Engineer: The target is a chemotaxis protein from an unclassified Sarcina, possibly just one domain of it: MSATIINFGENPSDASKHSKQKKSSADYRKELQEVIDLVRSAKNNLGQLTLHLEAEFPDADALDGALEALDDAIDIMEDTLDDIE

The starting minibinder is: MSLLSEIAEGLKDAVKEFGEESSETKKLLLSALDDFIEIADKVSDKKEIIIALIKALEDIVKVLSKIDKGSEEYKDIYEDLLSGKKAVLSS

Predicted structure:
Amino acid sequence: MSATIINFGENPSDASKHSKQKKSSADYRKELQEVIDLVRSAKNNLGQLTLHLEAEFPDADALDGALEALDDAIDIMEDTLDDIE
Amino acid sequence: MSLLSEIAEGLKDAVKEFGEESSETKKLLLSALDDFIEIADKVSDKKEIIIALIKALEDIVKVLSKIDKGSEEYKDIYEDLLSGKKAVLSS
């Protein structure tokens, strides 16, 4: 049997606020914060990697582009987080 | 599994062949790629974040191509990243 295409499993509910806040700000904040934390962790790892690359391979252009891209992503997500109410 | 996660897994396989097993550079690369895979699985509908991840992976692949010149896997991986970026930008 095809199980769950998309059975999100929560209670089907009237559109009542008591049964479930729609896109709860707290739920979205938590999910977004988890992603921010993951991206920040990846950026920290790449930052440590840059130090090792510069020491071992002086000709490598260390990962400045990657670090900048991850910073930009974090900034976008933090701005989004501030807009969620 | 997302296409980006698949590409990052392939890059992990290439990195496992790089250098010494105990290399700190290798450990940091693999750890960062694990994070990228987890992020990619969580953000499949956020184009701006996907593009940033692709740009970061492109930069990693370019650096690896310079320091691991005996491996030809990085060319194929880079082409997959370019194709993925085009697909995201055109969606």
């Amino acid at each position: 049997m095809s199980a769950t295409i998309i059975n999100f499993g929560e209670n089907p509910s009237d559109a009542s606020k008591h049964s479930k806040q729609k896109k709860s700000s707290a739920d979205y904040r938590k999910e977004l914060q988890e992603v921010i934390d993951l991206v920040r962790s990846a950026k920290n790892n790449l930052g440590q990697l840059t130090l090792h690359l510069e020491a071992e391979f002086p000709d490598a252009d260390a990962l400045d582009g990657a670090l900048e891209a991850l910073d930009d992503a974090i900034d976008i997500m933090e701005d989004t987080l501030d807009d969620i109410e | 599994m997302s296409l980006l996660s698949e590409i990052a897994e392939g890059l992990k396989d290439a990195v496992k062949e790089f250098g010494e097993e105990s290399s700190e550079t290798k450990k940091l690369l693999l750890s960062a790629l694990d994070d990228f895979i987890e992020i990619a699985d969580k953000v499949s509908d956020k184009k701006e974040i996907i593009i940033a991840l692709i740009k970061a992976l492109e930069d990693i692949v370019k650096v690896l191509s310079k320091i691991d010149k005996g491996s030809e896997e990085y060319k194929d991986i880079y082409e997959d990243l370019l194709s993925g970026k085009k697909a995201v930008l055109s969606s």

Analyst: All structures and binding outcomes here are computed, and none has been measured.

Engineer: Round one makes E48→K/I67→L in the binder's third helix. What happens?

Analyst: It is predicted to bind worse, so the start remains the reference. K48 still meets target I76, and L67 target F57. Binder D59 loses a backbone hydrogen bond to target G65, but the contacts give no clear cause.

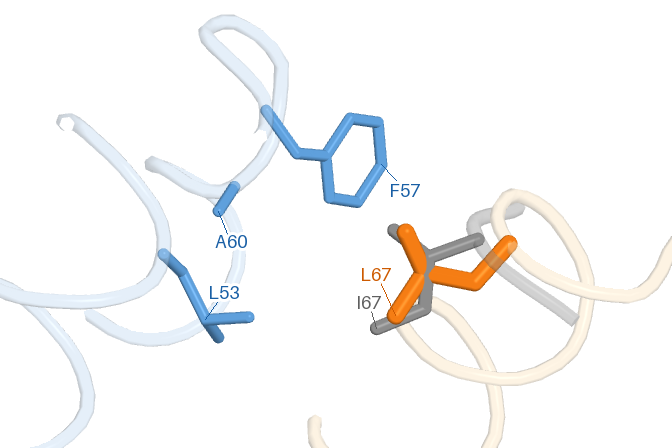
I67→L near target L53 and F57, with the old side chain gray, the new one orange and target residues blue. Throughout, dashed lines are the polar contacts of just the one model drawn; the discussion ignores those that don't recur across predictions.

Engineer: What about S31→N/I49→L?

Analyst: Predicted affinity rises, and this becomes the reference. In the second helix, N31 gives up serine's hydrogen bond to target N45. L49 keeps target A73 and M77 and adds V39. Leucine may fit that hydrophobic patch better, though neither edit is tested alone.

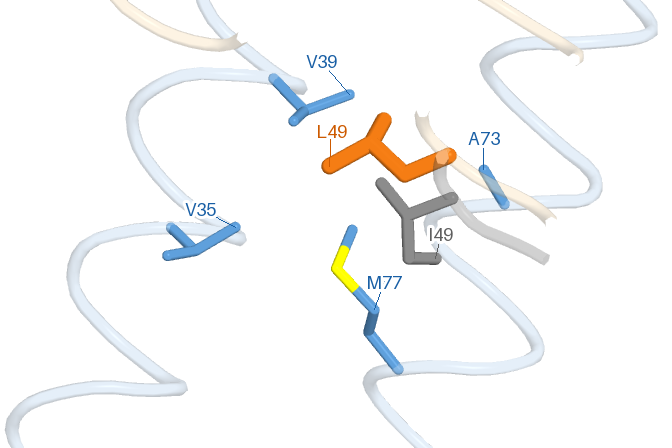
I49→L with target V39, A73 and M77.

Engineer: With both carried forward, how does T25→K/I60→V fare?

Analyst: The pair is expected to hurt. K25 trades threonine's hydrogen bond with target E56 for a salt bridge and lies against target L49 and H52. Position 60 only grazes target L46 and L63 either way, so the contacts don't explain the decline.

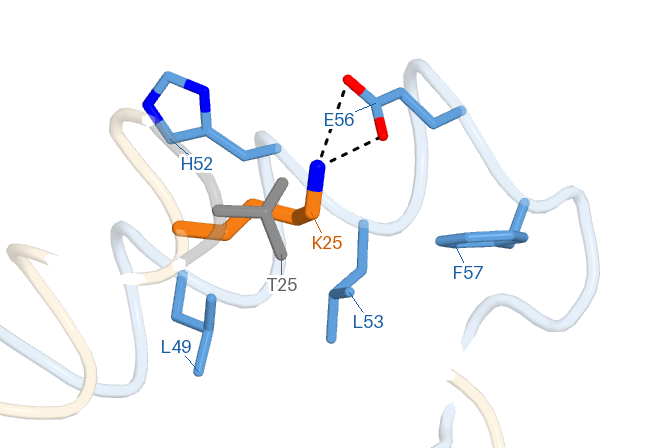
T25→K with target L49, H52 and E56.

Engineer: And A52→K/I60→A?

Analyst: Predicted affinity falls sharply. K52 leaves target A69 and L70 for A73 and a salt bridge with D72. A60 loses even its light touch on target L46. Shrinking isoleucine that far could leave a cavity, but either edit might be responsible.

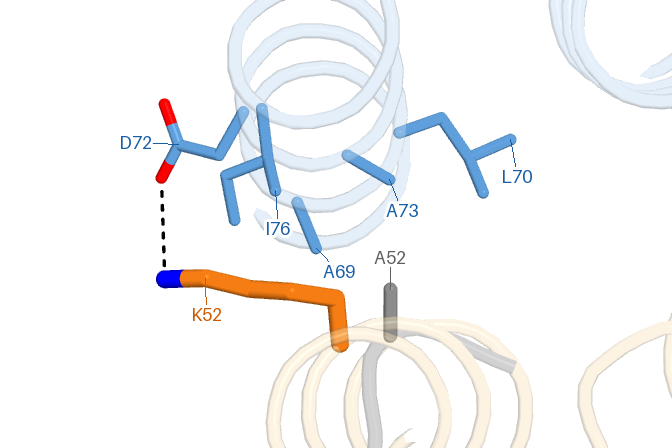
A52→K with target A69, L70, D72 and A73.

Engineer: Next is T25→S/D59→M.

Analyst: That is predicted to bind worse. S25 no longer hydrogen-bonds to target E56. M59 stays against target A66, but its side chain cannot replace aspartate's hydrogen bond to that backbone. Either loss could matter.

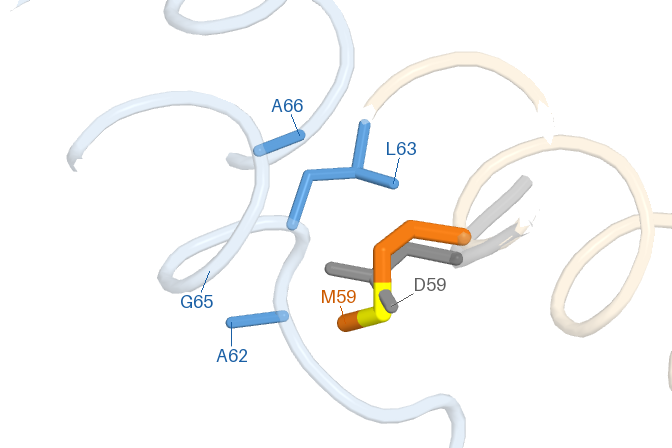
D59→M beside target G65 and A66.

Engineer: What does L29→F/D59→E do?

Analyst: Predicted affinity is about unchanged, so the reference stays. F29 adds target L53 to its contact with L49. E59 rests against target G65 and A66 without the backbone hydrogen bond. Gain and loss may cancel, or both may be minor.

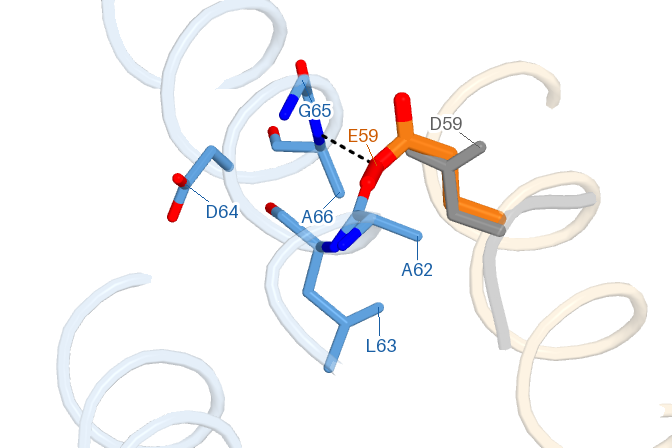
D59→E beside target G65 and A66.

Engineer: How about E38→L/I39→Y, in the second helix?

Analyst: This is expected to hurt badly, and the binder can no longer be placed reliably. In the reference, both positions touch target L38, and I39 also meets target V39. Tyrosine may be too bulky there, though that is only an inference.

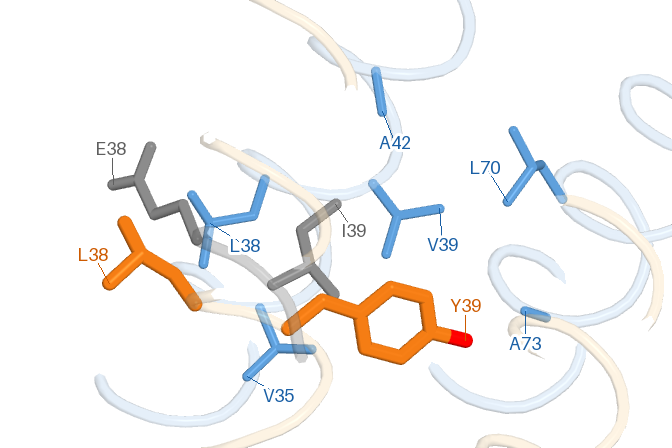
E38→L/I39→Y with target L38, V39 and A42.

Engineer: And L28→Q/D35→S?

Analyst: The design is predicted to bind much worse. Q28 keeps target L49 and H52 but loses Q48, while S35 retains aspartate's contacts with target A42 and N45. A polar glutamine may cover this surface less well than leucine.

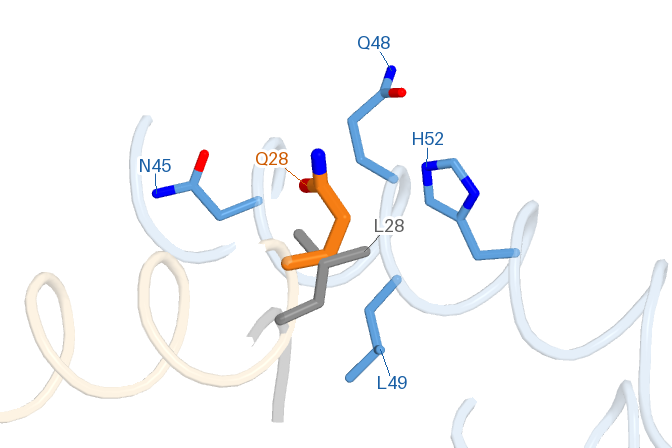
L28→Q with target Q48, L49 and H52.

Engineer: What comes of D59→S/I67→V?

Analyst: Predicted affinity falls steeply. S59 touches target L63 instead of A66, losing the backbone hydrogen bond. V67 still reaches target F57. Both side chains are smaller, which may loosen this end of the interface.

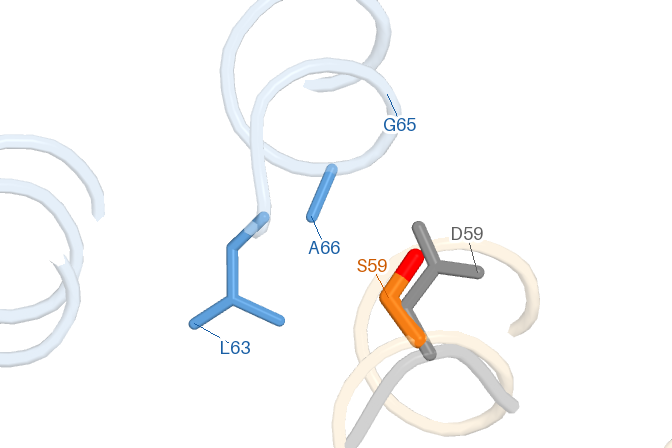
D59→S with target L63, G65 and A66.

Engineer: This round pairs E38→I/A52→K.

Analyst: It is predicted to bind better and becomes the reference. I38 offers target L38 a hydrophobic partner in place of an acid. K52 lies along target A69 and A73 and forms a salt bridge with D72. Since A52→K also featured in round four, suspicion there shifts toward I60→A, though the credit here remains shared.

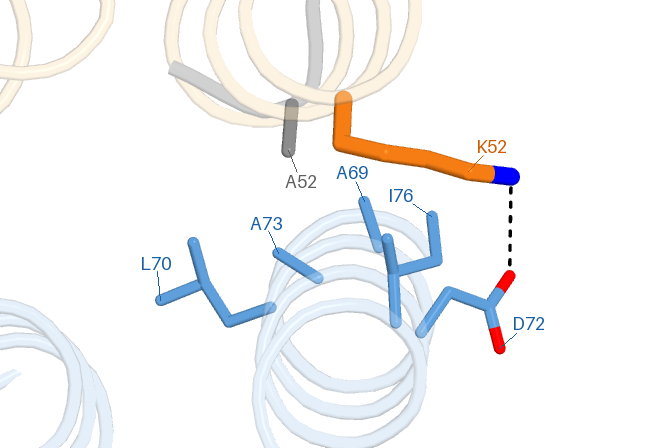
A52→K with target A69, D72 and A73.

Engineer: Building on that, what about L30→I/I50→V?

Analyst: Predicted affinity falls a long way. Neither position has a lasting target contact before or after, yet binder K52 and K55 both lose target A69. The edits may disturb the binder's own helix packing.

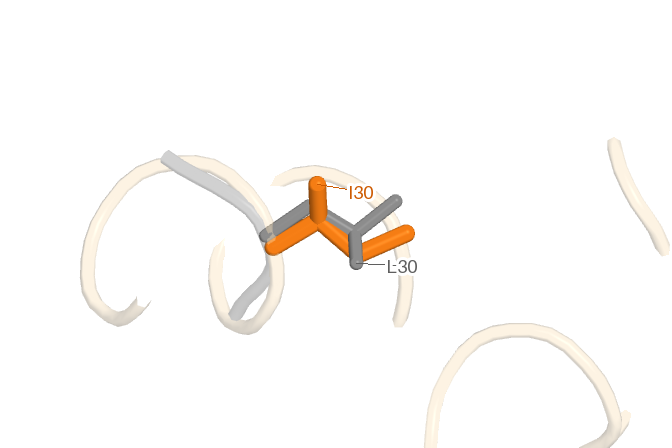
L30→I, with no target residue near enough to draw.

Engineer: And E24→L/K55→T?

Analyst: Those are expected to hurt. L24 still meets target H52, while the shorter T55 keeps target A69 but loses G65. Binder T25 also loses its hydrogen bond to target E56, which may contribute.

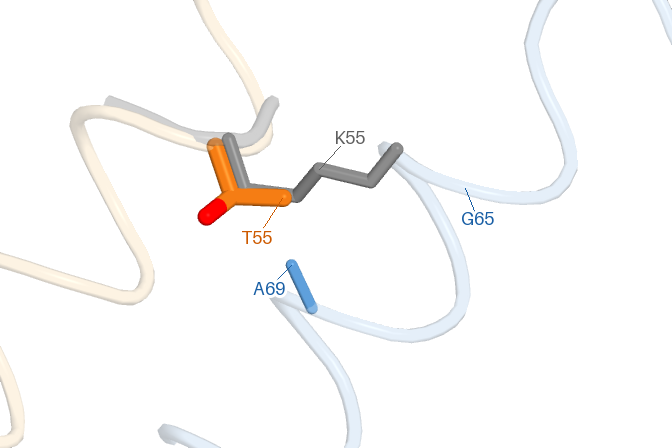
K55→T beside target G65 and A69.

Engineer: How does N31→L/K52→M compare?

Analyst: It is predicted to bind far worse. Position 31 only brushes target N45 with either residue. M52 reaches target I76 but leaves A69 and, being uncharged, forfeits the salt bridge with D72. That suggests the charge matters, although binder K55 also loses its contacts.

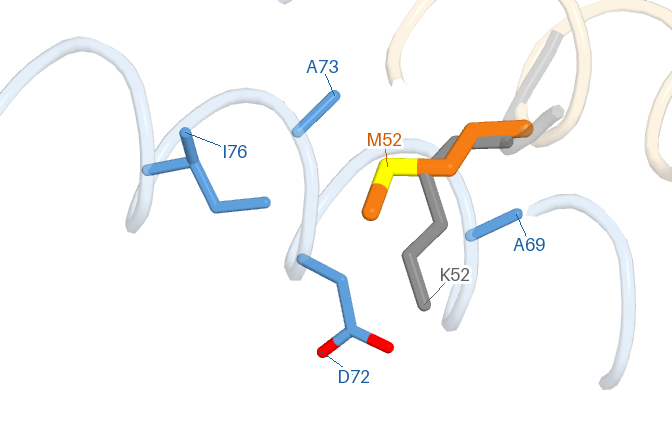
K52→M with target A69, D72 and I76.

Engineer: What happens with L28→D/A32→S?

Analyst: Predicted affinity falls heavily, and no dependable binding arrangement emerges. L28 had spanned target N45, Q48, L49 and H52, with A32 against target L46. Burying a charge and a hydroxyl beside those leucines is probably costly.

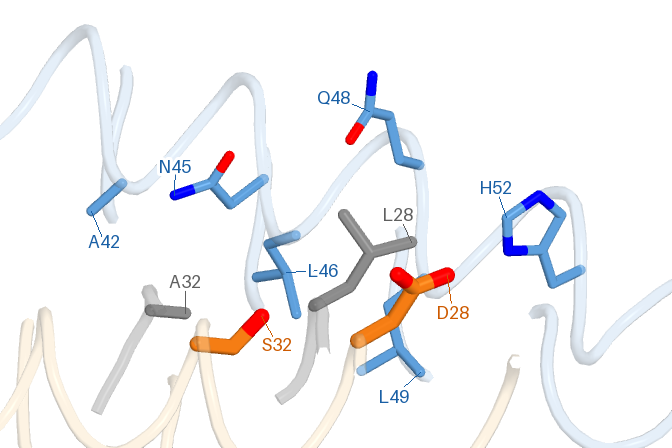
L28→D/A32→S with target L46, L49 and H52.

Engineer: Now E24→I/I67→L.

Analyst: That pair is expected to hurt. I24 keeps target H52, but binder T25 loses its hydrogen bond to target E56, as it did alongside L24. L67 holds target F57 and loses L53. Both designs with L67 are predicted to be weaker, hinting that isoleucine fits better.

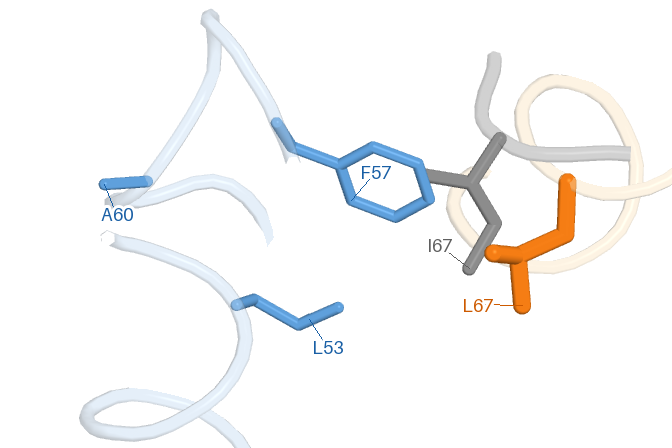
I67→L near target L53 and F57.

Engineer: And I39→T/K52→R?

Analyst: The result is predicted to bind much worse. The smaller, more polar T39 keeps target V39 but loses L38. R52 extends to target I76, yet forms no salt bridge with D72 despite its charge. Either change could account for the drop.

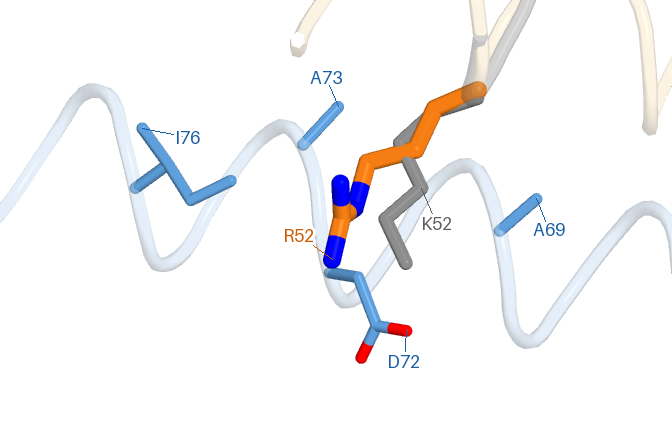
K52→R with target A69, D72 and I76.

Engineer: What about L28→F/F36→H?

Analyst: These are expected to hurt severely, leaving the binder's placement uncertain. Phenylalanine may crowd the site L28 filled, and histidine is a more polar substitute for F36, which lay against target L46 and L70.

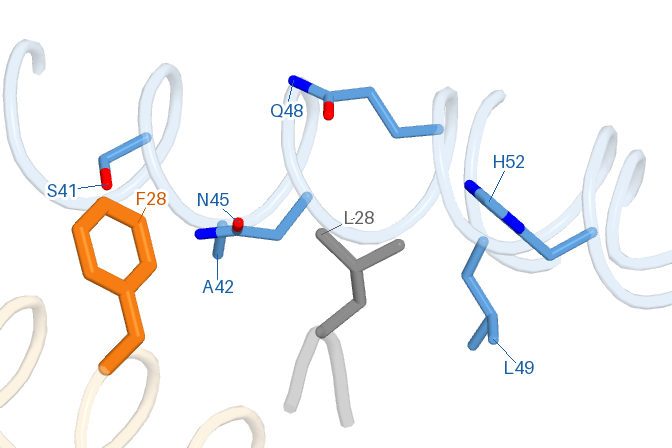
L28→F laid onto the earlier design's pose, with target N45, Q48, L49 and H52.

Engineer: Which design is best overall?

Analyst: The reference from round ten, which carries S31→N/E38→I/I49→L/A52→K and is predicted to bind better than the start. Its sequence is: MSLLSEIAEGLKDAVKEFGEESSETKKLLLNALDDFIIIADKVSDKKELIIKLIKALEDIVKVLSKIDKGSEEYKDIYEDLLSGKKAVLSS

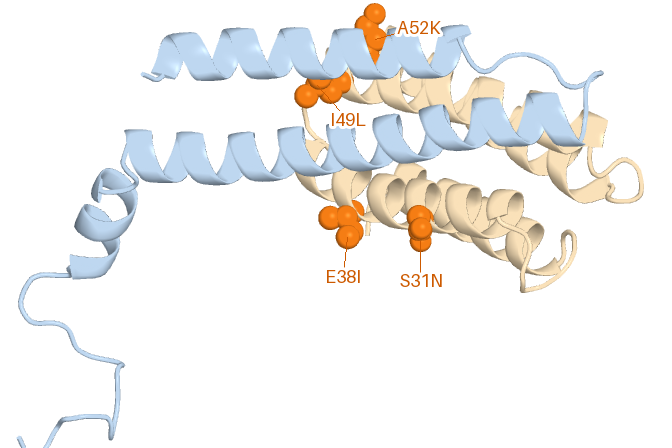
The final complex, with the target pale blue, the binder pale orange and side chains that differ from the start as orange spheres.

Engineer: So what does this target want from a binder?

Analyst: The predictions favor well-fitted hydrophobic side chains on the binder's second and third helices. Binder L28 covers target L49 and H52, A32 and F36 meet target L46, and I38 and I39 meet target L38. Binder L49 sits against target A73, I76 and M77, and I67 against target L53 and F57.

Around these, they favor specific polar partners: binder K52 for target D72, T25 for target E56, and D59 for the backbone of target A66, although glutamate at 59 is tolerated alongside F29.

Because edits came in pairs, the cautions are tentative. The predictions argue against polar residues at binder positions 28, 32, 36 and 39, aromatics at 28 or 39, hydrophobic replacements for E24, and shrinking I60 or I67. Even binder L30 and I50, which have no lasting target contact, seem best left alone.